Client: My target is a thioredoxin-dependent peroxiredoxin from Bacillota: MLEEGMKAPDFTLPDKDGNAVRLSDYLGKKVVLYCYPKDNTPGCSRQAAAFAHYYWEFCDQGVIIIGLSKDSEASHRKFAEKYDLPFMLLSDSEHKTLEDYGVWQKKKSGGKVVRTTFLIDEKGNLEKIWRKVKPDQNAGEILSYLKQ

My starting design is an 80-residue minibinder: QSKAEREQELLDELVQTKESIPEAARFAEEYRQQAEAAGSGDPAARRGNAQMSRHFANLGKELVRKYPRLQRELAEVRAQ

Computed backbone of the complex, before any changes:
Amino acid sequence: MLEEGMKAPDFTLPDKDGNAVRLSDYLGKKVVLYCYPKDNTPGCSRQAAAFAHYYWEFCDQGVIIIGLSKDSEASHRKFAEKYDLPFMLLSDSEHKTLEDYGVWQKKKSGGKVVRTTFLIDEKGNLEKIWRKVKPDQNAGEILSYLKQ
Amino acid sequence: QSKAEREQELLDELVQTKESIPEAARFAEEYRQQAEAAGSGDPAARRGNAQMSRHFANLGKELVRKYPRLQRELAEVRAQ
């Protein structure tokens, strides 16, 4: 189980356009990595919309927002277009990164992502973890934490 | 993918879809109320919340159509 103070597992995953995005390329900036179950479900759509609503406040804090799910790049492209999402969505289709972050809960027929958000500091370490988050409250919780 | 794995996948998706319908309706109503509360005094907020209300309402309609389709797919798998 990942804990605050540990190094965030590195990854390289495709964005909605197939570009490889590496976590360690963001050293020097804080990263909000929010892991969610599935595109276009009501909870995940609400969470994405909340992050979009607060996007410029996160930018003012110097914070990068990354959404992570097992959905395909094509699914992410449609999802980002539908909700006008200004931040990155990364595809972990083999759920390896989700497993490395300890948020992949195995089921009889594959698995499910436990809705979890990681704040990764400028040195690449886990600064704060919100587990089993409520989709409509999480973006505000993080922003409140960052402003304290 | 085995027949048993596909069957369980469809059962799980049916549960998720059934649970998501009232959630979509709730979010649609919440955004509708926020748009109404903004009124003529904040037209950008009114438009933005109204658009989000429509997105969730449409998602709810999509889920309602999806549920019987999943039931038919499950029946087809079980008949194999």

Where do they meet?

Consultant: The structures and binding changes here are computed predictions, unconfirmed by measurement. The site centres on target Pro42, surrounded by Ser20, Glu23, Ala24 and Phe27 from the binder's first helix and Phe56, Leu59 and Leu63 from its second. Binder Phe27, Tyr31 and Phe56 meet target Arg46, while binder Met52 and His55 lie against target Tyr83. Each step is compared with the parent, the best design so far.

Client: Does Glu5Val + Asp12Gln + His55Ile + Leu59Ala improve recognition of the target?

Consultant: No, predicted recognition worsens. Binder Ile55 keeps target Tyr83 but loses histidine's hydrogen bond to the Lys82 backbone, and binder Ala59 falls short of target Asn40 and Pro42. Binder Val5 and Gln12 only graze target Ser109, so the second-helix losses seem the likelier cause.

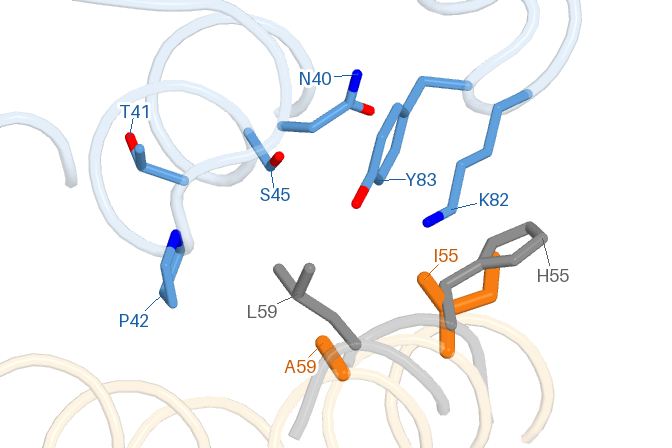
His55Ile + Leu59Ala near target Asn40, Pro42, Lys82 and Tyr83, with old side chains gray, new ones orange and target residues blue. In every panel, a dashed line is a polar contact in that particular model; the text follows the consensus of the predictions, so the two can differ.

Client: Is Phe56Trp + Leu59Tyr an improvement over the parent?

Consultant: No, it is a large predicted setback, with no reliable binding arrangement. In the parent, both positions fit against target Pro42, and larger rings may crowd it.

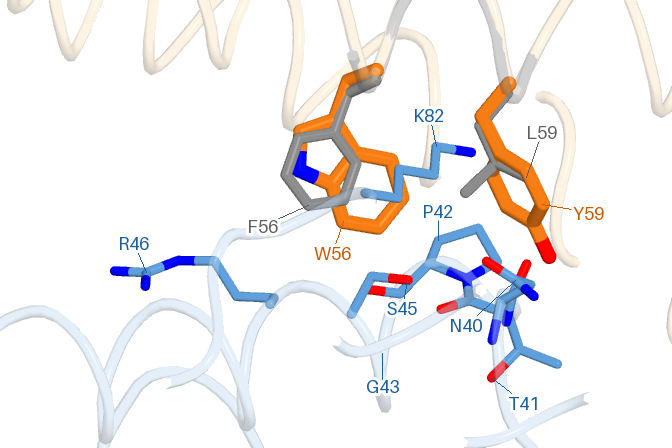
Phe56Trp + Leu59Tyr overlaid on the parent's pose, near target Asn40, Pro42 and Arg46.

Client: Tell me whether Leu59Lys leaves binding better or worse.

Consultant: Far worse in the prediction, which cannot place the binder with confidence. Leucine covers target Asn40 and Pro42; lysine probably brings a charge where a nonpolar surface is needed.

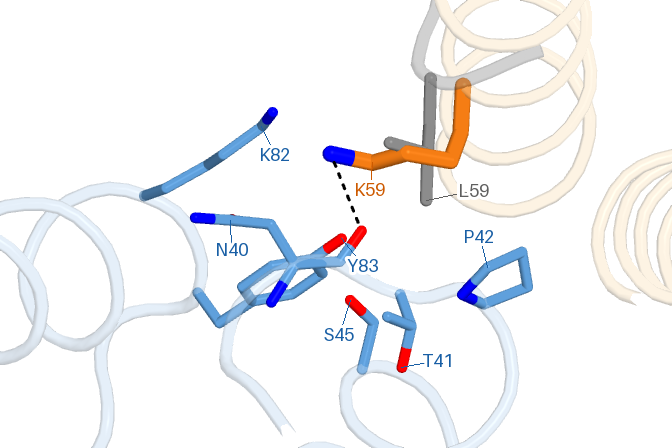
Leu59Lys beside target Asn40, Thr41 and Pro42.

Client: Does Ala24Asn + Lys66Pro confer better recognition?

Consultant: No, computed recognition falls sharply, and the docking is uncertain. Asparagine may crowd target Pro42. Proline removes a positive charge near target Lys38 but could disrupt the binder's second helix, so either mutation might be responsible.

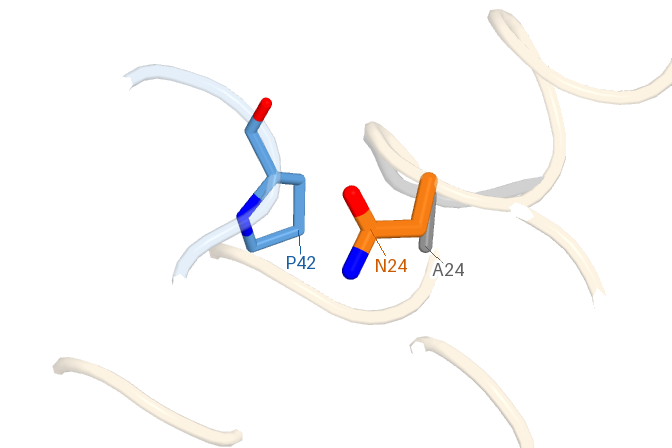
Ala24Asn overlaid on the parent's pose, beside target Pro42.

Client: Is Phe27Asp + Leu63Met an improvement?

Consultant: No, it is predicted to be much weaker, with no dependable complex. Both original residues touch target Pro42. Aspartate might attract target Arg46, but it gives up the ring covering both target residues, plausibly the greater cost.

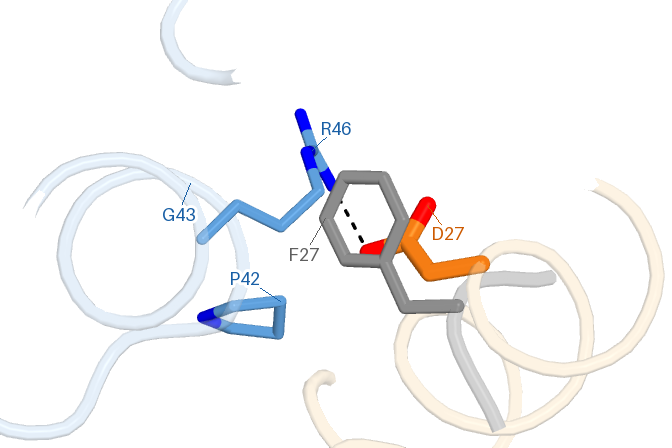
Phe27Asp near target Pro42, Gly43 and Arg46.

Client: Is binding better or worse with Gln8Leu + Glu13Tyr + Tyr31Ile + Leu59Ala?

Consultant: Much worse, as modelled, and the binder's position is unresolved. Isoleucine cannot reproduce Tyr31's hydrogen bond to target Arg46, and binder position 59 is shortened again. Binder Gln8 also touches target Lys108, while Glu13 has no stable partner. The effects cannot be separated.

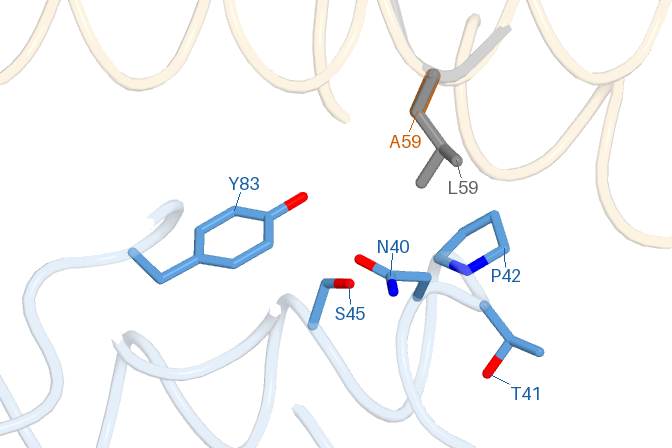
Leu59Ala overlaid on the parent's pose, near target Asn40 and Pro42.

Client: Does Ala24Arg + Leu59Lys improve recognition?

Consultant: No, predicted recognition drops steeply, leaving no convincing fit. Two nonpolar neighbours of target Pro42 become long and charged. Leu59Lys is damaging alone, so this says little about the arginine.

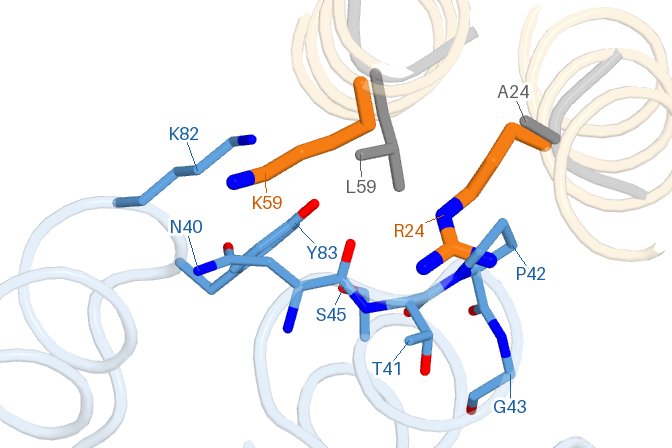
Ala24Arg + Leu59Lys overlaid on the parent's pose, around target Asn40 and Pro42.

Client: Is Ala24Asp alone an improvement?

Consultant: No, it is a major predicted loss, without a trustworthy placement. This isolates binder position 24: alanine's methyl group rests on target Pro42, where a larger, charged group apparently does not fit.

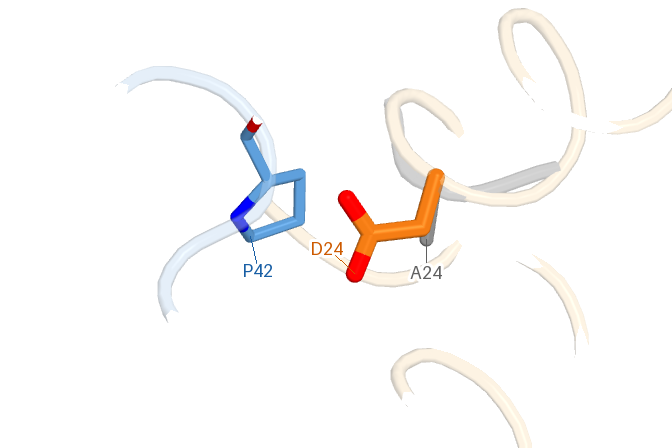
Ala24Asp overlaid on the parent's pose, beside target Pro42.

Client: Tell me whether Gln51Lys + His55Leu binds better or worse.

Consultant: Far better, by prediction, and it becomes the parent. Binder position 51, previously without a lasting contact, forms a salt bridge with target Asp84. Binder Leu55 trades the backbone hydrogen bond for packing against target Lys82 and Tyr83, and binder Phe56 now reaches Tyr83 too. Charge pairing and nonpolar packing may both contribute.

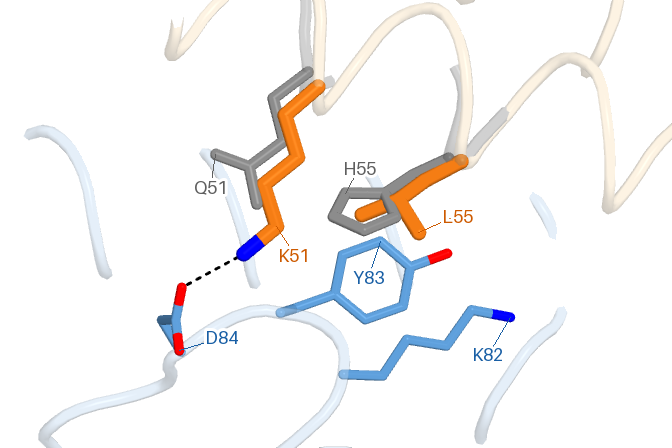
Gln51Lys + His55Leu beside target Lys82, Tyr83 and Asp84.

Client: Does Ala24Met + Phe56Leu confer improved recognition?

Consultant: No, modelled recognition is far poorer, with no clear binding mode. Methionine may be too bulky beside target Pro42, and leucine probably cannot span target Pro42, Ser45, Arg46 and Tyr83 as phenylalanine does.

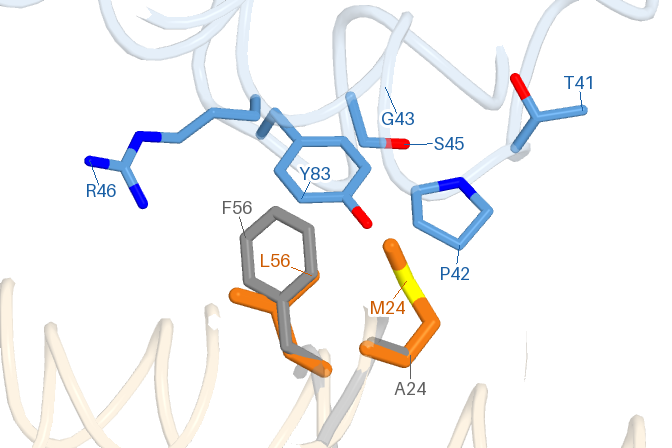
Ala24Met + Phe56Leu overlaid on the parent's pose, near target Pro42, Arg46 and Tyr83.

Client: Is Glu5Leu + Glu23Ile + Arg26Leu + Phe56Leu an improvement?

Consultant: No, expected binding is much weaker, and no credible complex emerges. In the parent, Glu5 and Arg26 only brush the target, while Glu23 rests on target Pro42. Losing the binder's Phe56 ring is again a suspect, though it is not isolated.

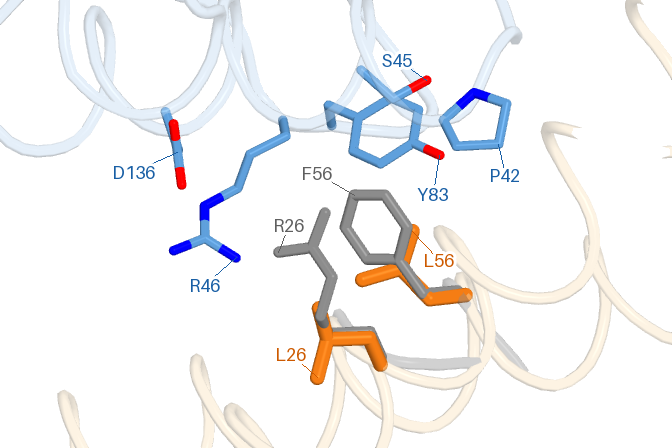
Arg26Leu + Phe56Leu overlaid on the parent's pose, near target Pro42, Arg46 and Asp136.

Client: Does Ser20Asp leave binding better or worse?

Consultant: Better, as predicted, and it is carried forward. Serine and aspartate both lie against target Pro42, so the contacts do not explain the gain.

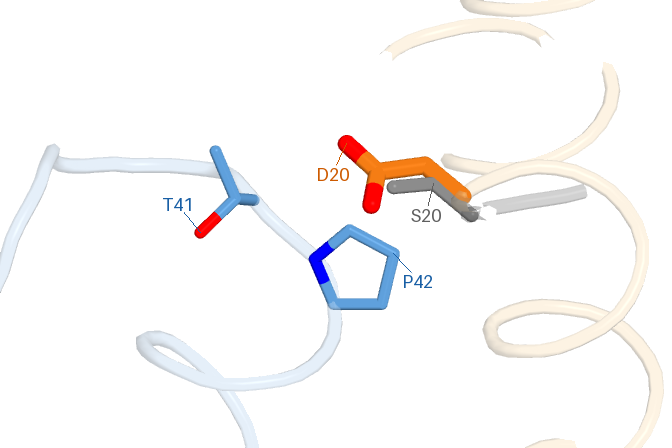
Ser20Asp beside target Thr41 and Pro42.

Client: Does Gln8Ala + Val15Ala + Phe27Tyr + Met52Leu improve recognition?

Consultant: Yes, predicted recognition improves, and all four join the parent. Binder Leu52 keeps target Tyr83 and adds Ala49, perhaps a snugger nonpolar fit. Binder Tyr27 preserves the ring against target Pro42 and Arg46, Ala8 still meets target Lys108 and Ser109, and position 15 stays out of steady contact. No single mutation can take the credit.

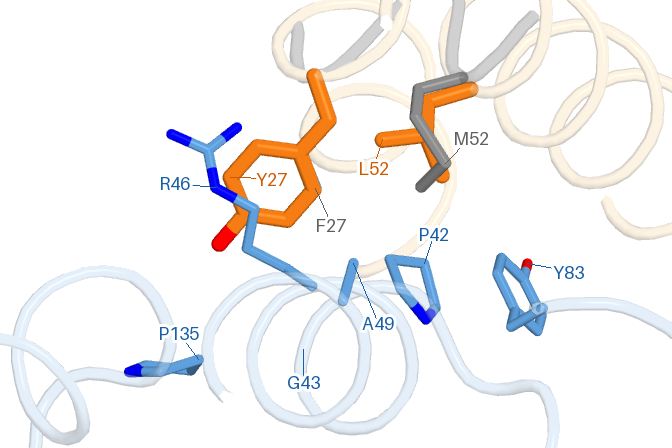
Phe27Tyr + Met52Leu near target Pro42, Arg46, Ala49 and Tyr83.

Client: Is Glu5Arg an improvement over the parent?

Consultant: No, it is predicted to be on par, so the parent stays. Glutamate skims target Lys108 and Ser109; arginine settles against Ser109, as does binder Glu9. Extra contact with this loop seems to add little.

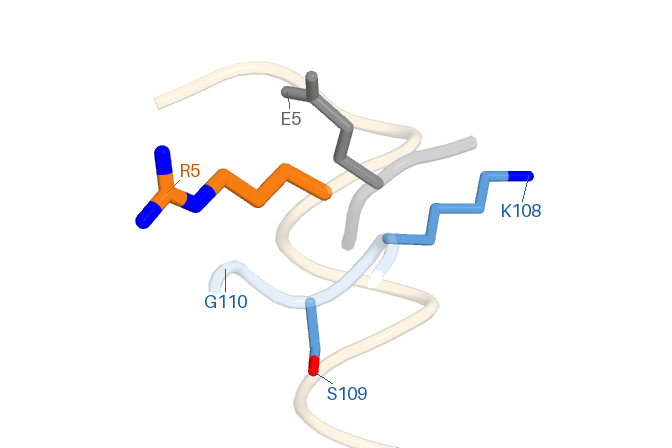
Glu5Arg beside target Lys108, Ser109 and Gly110.

Client: Tell me whether Leu55Asp + Phe56Met is better or worse.

Consultant: Worse, by prediction. Binder Asp55 keeps target Lys82 but loses Tyr83, and binder Met56 retains only target Pro42. Binder Lys51 also swaps its salt bridge for a hydrogen bond to the target's Lys82 backbone. Thinner packing and the lost charge pair probably both matter.

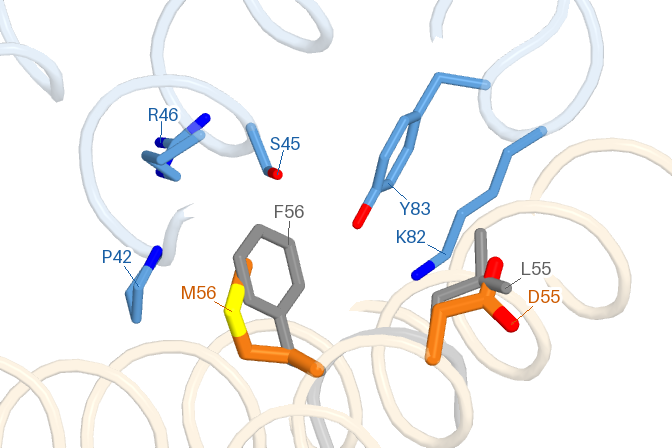
Leu55Asp + Phe56Met near target Pro42, Lys82 and Tyr83.

Client: Does Glu13Asn confer improved recognition?

Consultant: No, computed recognition is essentially unaffected, and the mutation is not kept. It removes only a glancing contact with target Lys38, which appears dispensable.

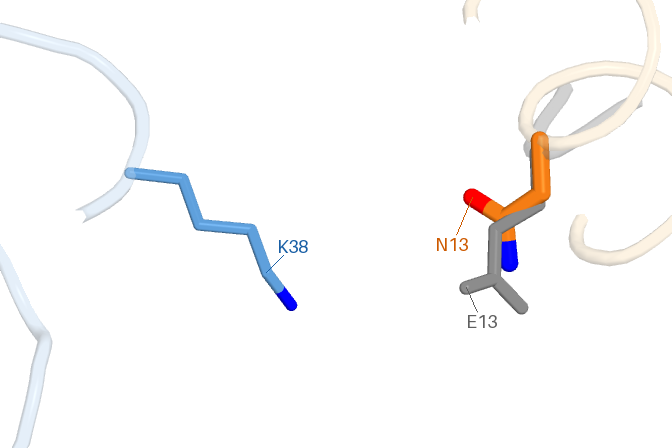
Glu13Asn near target Lys38.

Client: Is Ala24Arg + Leu59Ile an improvement?

Consultant: No, it is a big step backward in predicted binding, with the placement uncertain. Arginine likely overfills alanine's space beside target Pro42, though isoleucine's different branching could also disturb leucine's fit along target Asn40, Thr41 and Pro42.

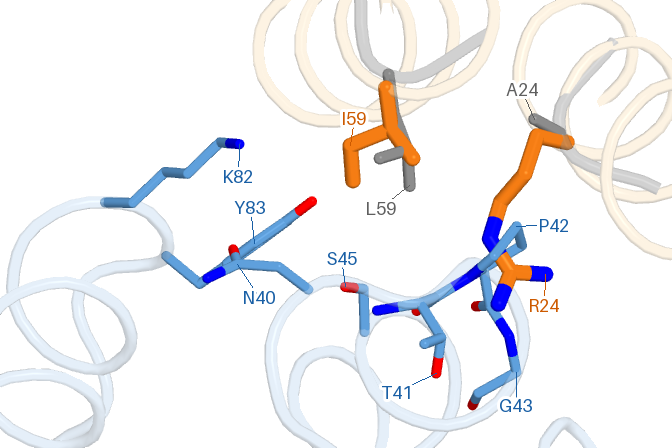
Ala24Arg + Leu59Ile overlaid on the parent's pose, near target Asn40, Thr41 and Pro42.

Client: Which design comes out best?

Consultant: The one carrying Gln8Ala + Val15Ala + Ser20Asp + Phe27Tyr + Gln51Lys + Met52Leu + His55Leu: QSKAEREAELLDELAQTKEDIPEAARYAEEYRQQAEAAGSGDPAARRGNAKLSRLFANLGKELVRKYPRLQRELAEVRAQ

It is predicted to bind far better than the start, with a confidently modelled interface.

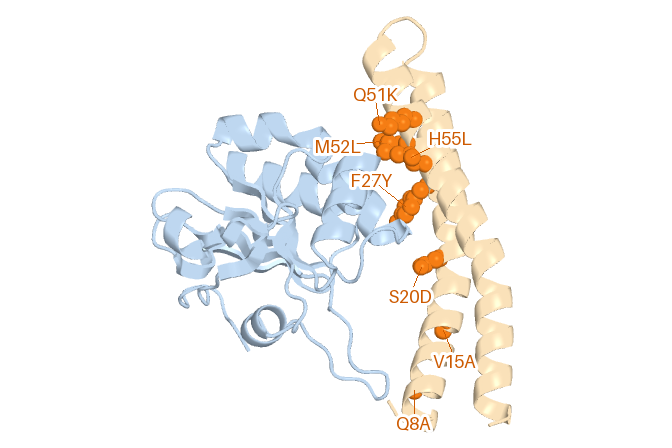
The final complex, with the target pale blue, the binder pale orange and side chains that differ from the start as orange spheres.

Client: So what does this target want from a binder?

Consultant: The predictions favor a close, largely nonpolar fit around target Pro42: small Ala24, an aromatic ring at binder position 27, Phe56 and Leu59, with Leu63 alongside. Aspartate is preferred to serine at binder position 20. They also favor leucines at binder positions 52 and 55 against target Tyr83, and Lys51 opposite target Asp84, although these arrive in combinations. In the final model, binder Glu30 pairs with target Arg46, and binder Asp12 and Gln16 hydrogen-bond to target Ser109 and Lys112, respectively.

The clearest things to avoid are aspartate at binder position 24 and lysine at 59. More broadly, every variant that enlarges Ala24 or replaces Phe56 or Leu59 is predicted to bind worse, whereas the single mutations at peripheral positions 5 and 13 make little difference.